# A nanobody against the strand face of desulfoferrodoxin

A leucine on a β-strand of desulfoferrodoxin, a bacterial non-heme iron protein, lay at the centre of the site studied here. The starting nanobody (VHH) gathered three side chains around it and reached outward to a nearby histidine and the target's C-terminal aspartate.

Target sequence: MAKFYRCKECGNIVGLVNEGGGTLTCCGSAMEELIPNTQEGVATEKHIPLVHEENGKVYVQVGAVLHPMVEDHYIEWVYLLTDQGAQRKILKPGMEPKVVFQIAENEVVLEVLAYCNKHGLWAAKLD

Starting nanobody: EVQLVESGGGLVQPGGSLRLSCAASGRTDGIVYLGWFRQAPGKGRELVASIIVSTKETYYPDSVEGRFTISRDNAKRMVYLQMNSLRAEDTAVYYCAALAIFPGGPSEEYWGQGTQVTVSS

All structures and outcomes described here were predicted by computation, with assessment confined to the interface, and none was measured. Residues are numbered sequentially along each chain, not by an antibody scheme. Each round introduced a mutation into the best nanobody so far, termed the parent sequence.

## The three CDRs across the site

Round 1 tested p.Tyr33Phe in CDR1, where the tyrosine rested against target Leu50 and Ala64. Predicted binding of this variant was weaker than that of the parent sequence. Phenylalanine kept Ala64 but lost Leu50, suggesting that removal of the hydroxyl gave up a useful contact and offered nothing in exchange.

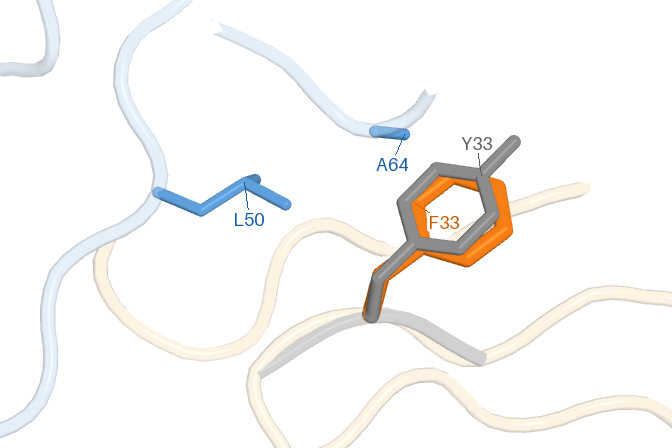
The p.Tyr33Phe mutation beside target Leu50 and Ala64, with the old side chain in gray, the new one in orange and target residues in blue. Only one of the repeated predictions is pictured each time, with dashes for its possible hydrogen bonds; the description keeps to bonds found in a majority of the models.

In CDR2, Ser54 lay against target Leu126 and shared a backbone-to-backbone hydrogen bond with Asp127. When round 2 introduced p.Ser54Ala, modelled binding was weakened. Alanine only grazed target Val51 and the last three residues of the chain, the hydrogen bond disappeared, and binder Lys56 left Asp127. A small side-chain change thus seemed able to unsettle the neighbouring backbone.

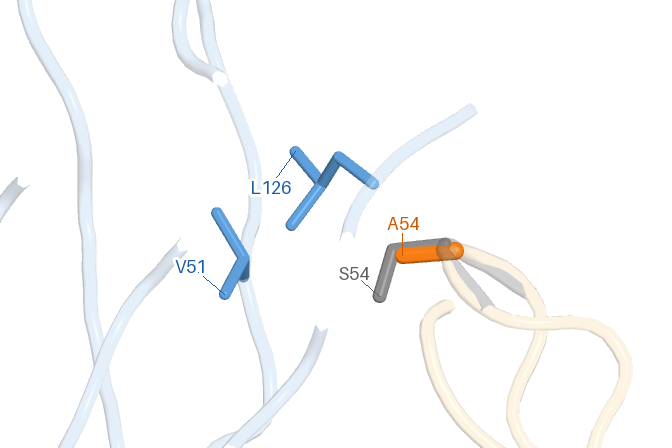
Close-up of p.Ser54Ala with target Val51 and Leu126.

Round 3 applied p.Pro103Phe to a CDR3 proline that met target Glu54 and Tyr59. The mutation was predicted to make the nanobody bind worse. Phenylalanine retained only Glu54, and binder Ser54 lost its contact with target Leu126. The compact proline, which also restrains the backbone, probably suited this surface better than a projecting aromatic ring.

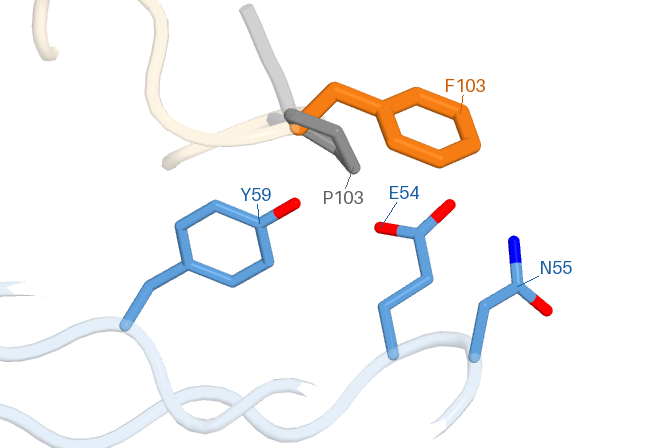
Close-up of p.Pro103Phe with target Glu54, Asn55 and Tyr59.

Round 4 brought p.Lys56Arg to the CDR2 lysine lying along target Asp127. In the prediction, the exchange appeared neutral. Arginine made the same contact, as might be expected of another long, positive side chain beside an acidic terminus. The starting nanobody remained the parent sequence.

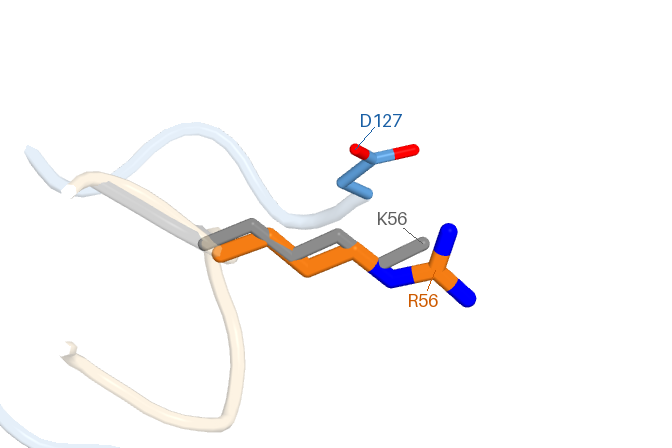
Close-up of p.Lys56Arg with target Asp127.

## CDR1 and CDR3 around target Leu50

Round 5 returned, with p.Tyr33Lys, to the tyrosine contacting target Leu50 and Ala64. The variant was predicted to associate more readily than the parent sequence and was carried forward. Lysine gave up both contacts and instead lay against target Glu45, forming a salt bridge. Binder Leu47, in the framework, also gained target Ala43, Thr55 reached target Lys125, and Glu57 hydrogen-bonded to target Gln39. Unlike phenylalanine, lysine apparently more than repaid the loss of Leu50 by engaging an acidic loop.

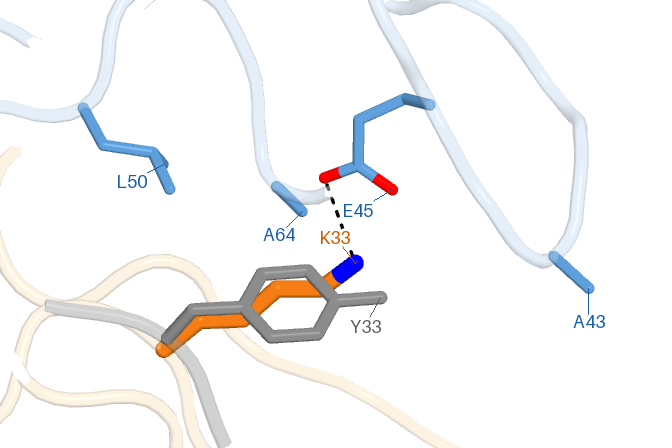
Close-up of p.Tyr33Lys with target Ala43, Glu45, Leu50 and Ala64.

The adjacent Val32 sat on target Leu50, and round 6 examined p.Val32His. Its effect was to reduce predicted binding sharply. No reliable arrangement of the complex emerged, so new contacts could not be assigned. A larger, polar ring may have been hard to accommodate in the valine's place.

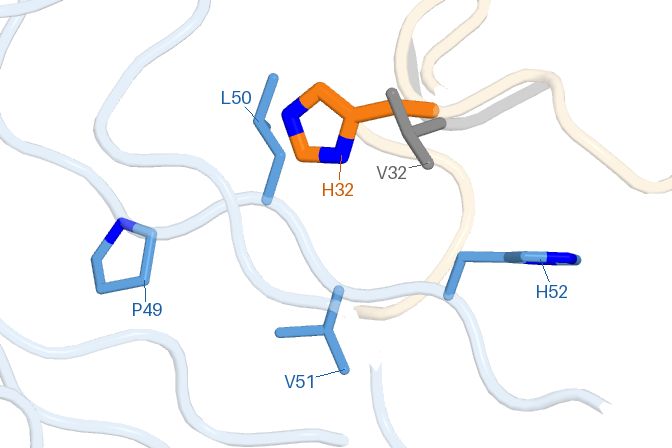
The p.Val32His variant laid onto the earlier design's pose, with target Pro49, Leu50, Val51 and His52.

Round 7 made p.Ser107Thr in CDR3, at a serine hydrogen-bonded to target Gln61. Computed binding was on par with that of the parent sequence, which was retained. Threonine preserved the bond, suggesting that the hydroxyl was the useful feature and an extra methyl group mattered little.

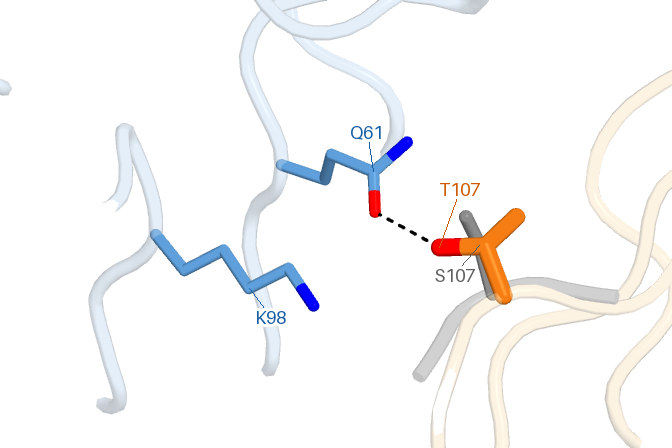
Close-up of p.Ser107Thr with target Gln61 and Lys98.

Round 8 revisited the valine on target Leu50 with p.Val32Leu. Once this mutation was introduced, predicted binding was greatly weakened, and the nanobody could not be placed with confidence. Since leucine is also hydrophobic, polarity alone could not account for the histidine result. Valine's small size or β-branched shape was the likelier requirement.

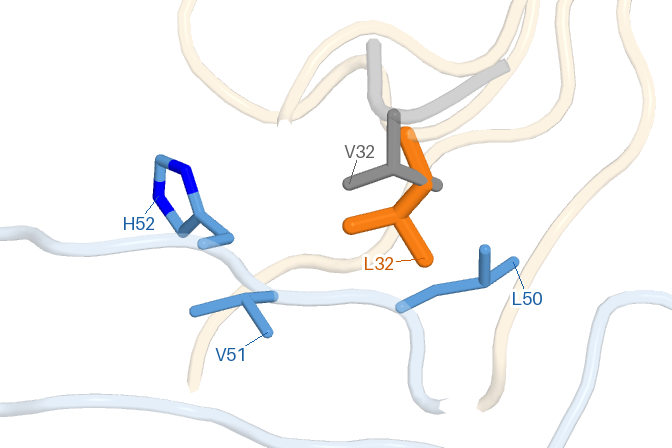
Close-up of p.Val32Leu with target Leu50, Val51 and His52.

In round 9, p.Ile101Asn replaced a CDR3 isoleucine that leaned on target Gln61. This was predicted to make the nanobody bind far worse, and the modelled orientation became uncertain. The nonpolar side chain may have been needed to cover the strand surface or support the loop, roles for which an amide is poorly suited.

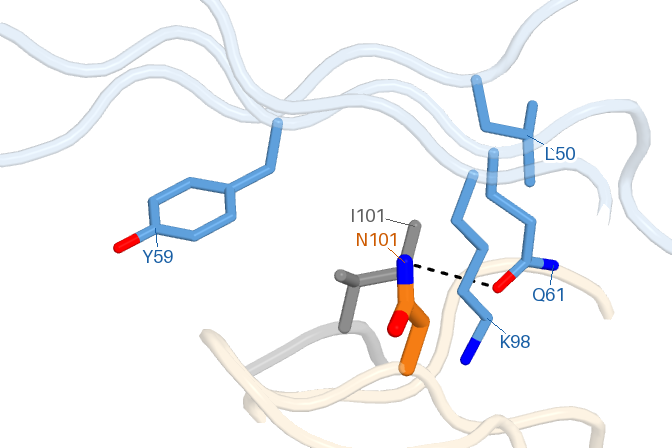
Close-up of p.Ile101Asn with target Leu50, Tyr59, Gln61 and Lys98.

## CDR1 and CDR2 along the strands and adjoining loops

Round 10 tested p.Lys56Tyr at the lysine contacting target Asp127. According to the model, it compromised binding. Tyrosine found no stable partner, and the backbone hydrogen bond between binder Ser54 and Asp127 was lost. Together with the tolerance of arginine, this implied that a flexible, positive side chain helped hold the target's terminus.

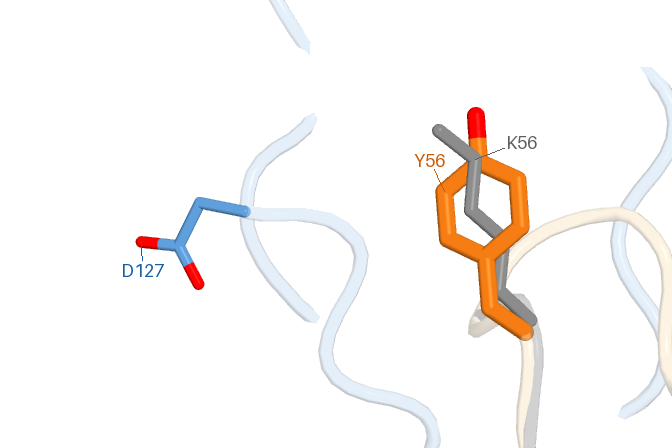
Close-up of p.Lys56Tyr with target Asp127.

Asp29 of CDR1 hydrogen-bonded through its backbone to target His52, and round 11 introduced p.Asp29Ile. The variant was expected to associate less readily than the parent sequence. Isoleucine nevertheless kept the bond and added packing against His52, while binder Arg27 gained a salt bridge to target Glu54. These contacts did not explain the decline.

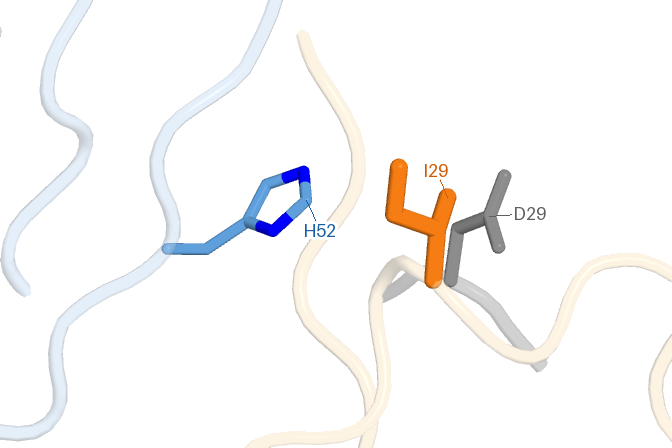
Close-up of p.Asp29Ile with target His52.

Round 12 applied p.Val32Arg to the valine resting on target Leu50. It cut predicted binding severely and left no trustworthy model of the complex. Aromatic, aliphatic and charged replacements, all larger than valine, had now fared alike, strengthening the inference that space here was tight.

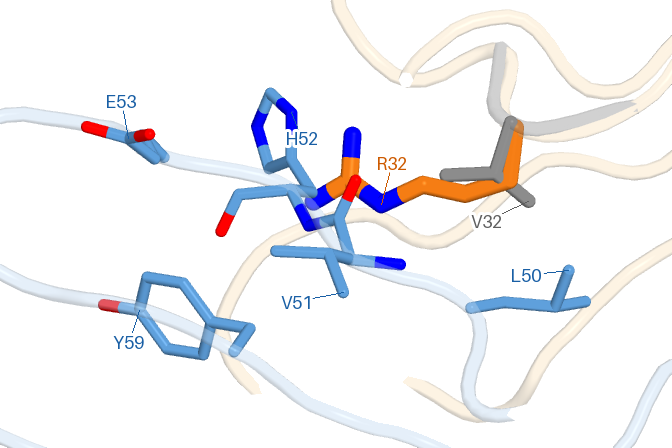
The p.Val32Arg variant laid onto the earlier design's pose, with target Leu50, Val51, His52, Glu53 and Tyr59.

In round 13, p.Glu57Asp shortened the CDR2 glutamate that lay against target Gln39 and hydrogen-bonded to it. Predicted binding was comparable to that of the parent sequence. Aspartate merely brushed target Thr38 and Gln39, so this peripheral bond probably contributed little. Glutamate was kept.

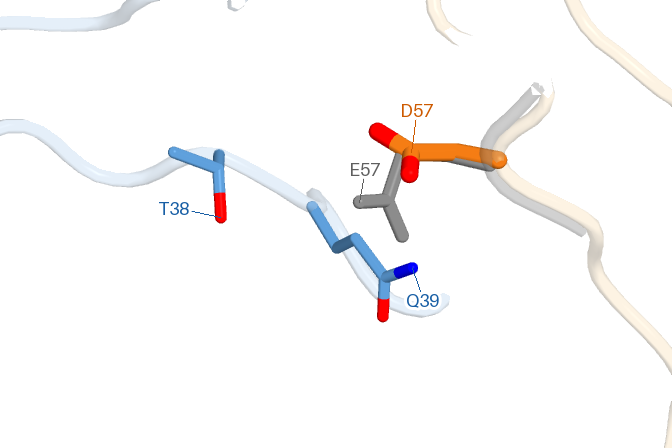
Close-up of p.Glu57Asp with target Thr38 and Gln39.

Round 14 introduced p.Ser54His at the serine that touched target Leu126 and paired with the Asp127 backbone. With this mutation, computed binding was weakened. Histidine kept both interactions, packed against target Val51 and hydrogen-bonded to its backbone, and binder Ile101 gained target Leu50. The richer contacts left the outcome unexplained, although fitting the ring may have carried a cost.

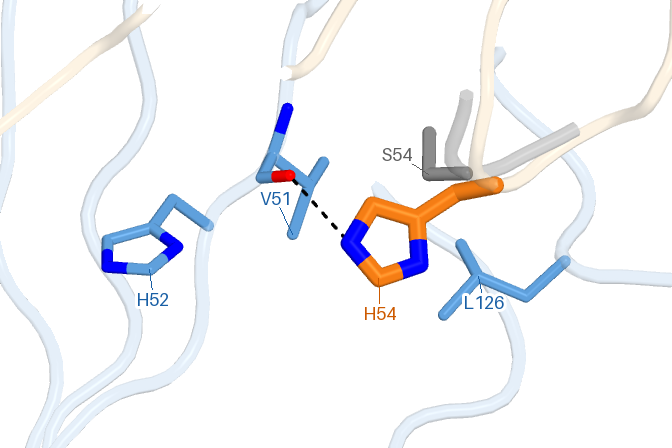
Close-up of p.Ser54His with target Val51, His52 and Leu126.

## The flanks at target Lys98 and Asp127

Round 15 made p.Pro106Asp at a CDR3 proline that only skimmed target Lys98. The mutation was predicted to make the nanobody bind better, and the variant became the parent sequence. Aspartate was similarly marginal to Lys98 and formed no salt bridge. The changes lay elsewhere: binder Gly105 gained a backbone hydrogen bond to Lys98, Ile101 met target Leu50, and Lys33 reached target Ala64, while Pro103 left target Tyr59. Removing the proline plausibly freed CDR3 to settle against the strands.

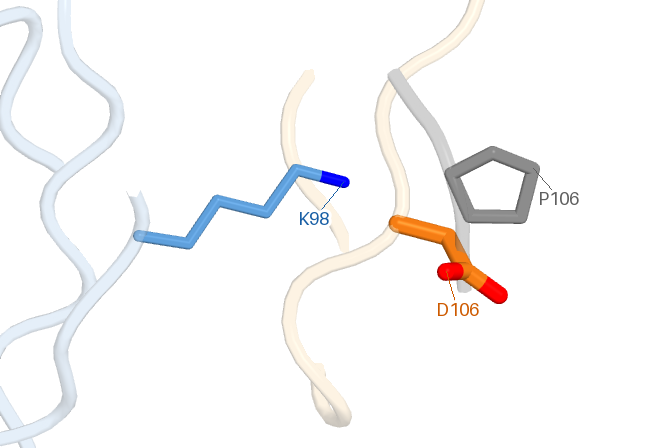
Close-up of p.Pro106Asp with target Lys98.

Round 16 examined p.Ser54Gly at the serine whose backbone bonded to target Asp127. The substitution appeared neutral for predicted binding and was not adopted. Glycine kept the bond, but binder Lys33 switched its salt bridge from target Glu45 to Glu40, which binder Ser50 and Ile52 also engaged, and Glu57 released target Gln39. The serine side chain therefore seemed dispensable. Glycine may have matched serine, where alanine and histidine had not, by accommodating the local backbone shape more easily.

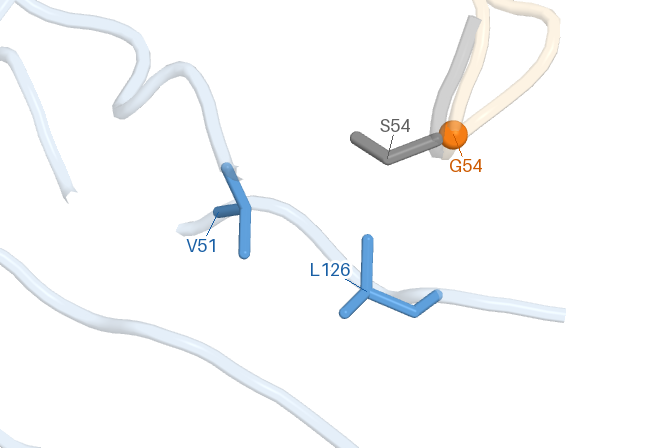
Close-up of p.Ser54Gly with target Val51 and Leu126.

In round 17, p.Asp106His replaced the aspartate at the fringe of target Lys98. The variant was predicted to associate about as readily as the parent sequence, which stayed in place. Histidine likewise made only glancing contact. Since the negative charge could be removed without evident cost, the gain in round 15 more probably came from losing proline than from attraction to the lysine.

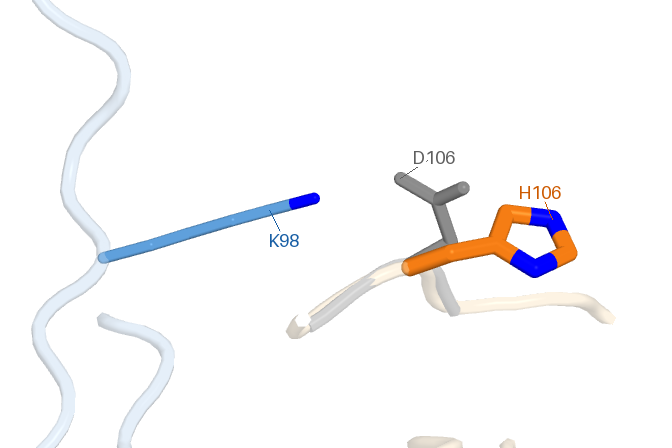
Close-up of p.Asp106His with target Lys98.

Round 18 repeated p.Lys56Tyr in the newer parent sequence, where the lysine still contacted target Asp127. The mutation reduced modelled binding. As before, tyrosine held no lasting contact and binder Ser54 lost its backbone bond to Asp127, so the change in CDR3 had apparently not relaxed the preference at this position.

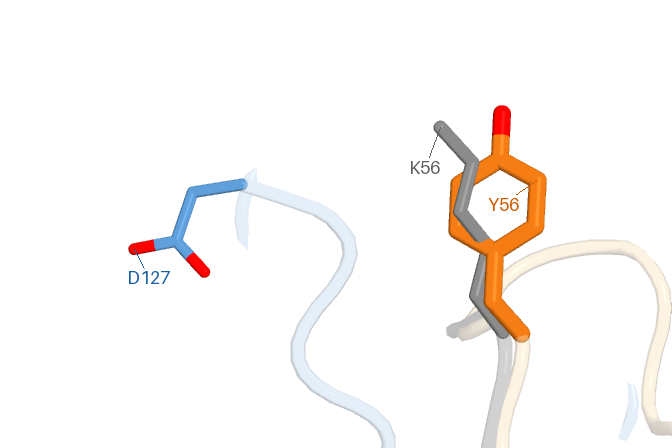
Close-up of p.Lys56Tyr, in the newer parent sequence, with target Asp127.

## The resulting interface and the target's preferences

The best design overall was p.Tyr33Lys + p.Pro106Asp. Its interface was modelled with confidence, and its predicted binding was far stronger than that of the starting nanobody.

Final nanobody: EVQLVESGGGLVQPGGSLRLSCAASGRTDGIVKLGWFRQAPGKGRELVASIIVSTKETYYPDSVEGRFTISRDNAKRMVYLQMNSLRAEDTAVYYCAALAIFPGGDSEEYWGQGTQVTVSS

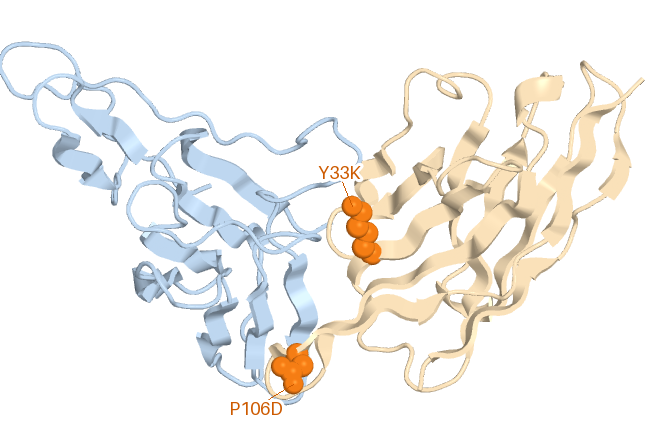
The whole final complex, with the target in pale blue, the nanobody in pale orange and the side chains changed by p.Tyr33Lys + p.Pro106Asp as orange spheres.

At the centre of the site, the predictions favored close nonpolar packing. Binder Val32 and Ile101 covered target Leu50 and His52, and binder Ile52, which was never varied, met target Ile48 and Leu50. Position 32 appeared to need a side chain as compact as valine, and position 101 a hydrophobic one.

Around this core, they favored positive side chains facing the target's acids: lysine at binder position 33 for the loop bearing Glu40 and Glu45, and lysine or arginine at 56 for Asp127. Serine or glycine suited position 54, whose backbone paired with Asp127. In CDR3, proline was preferred at 103, either aspartate or histidine served at 106, and a small hydroxyl residue at 107 satisfied target Gln61.

The predictions argued most strongly against enlarging binder Val32 or making Ile101 polar. They also disfavored phenylalanine at binder positions 33 and 103, tyrosine at 56, alanine or histidine at 54, isoleucine at 29 and the original proline at 106. Additional contacts alone were not a reliable guide, since p.Asp29Ile and p.Ser54His both added them while lowering predicted binding.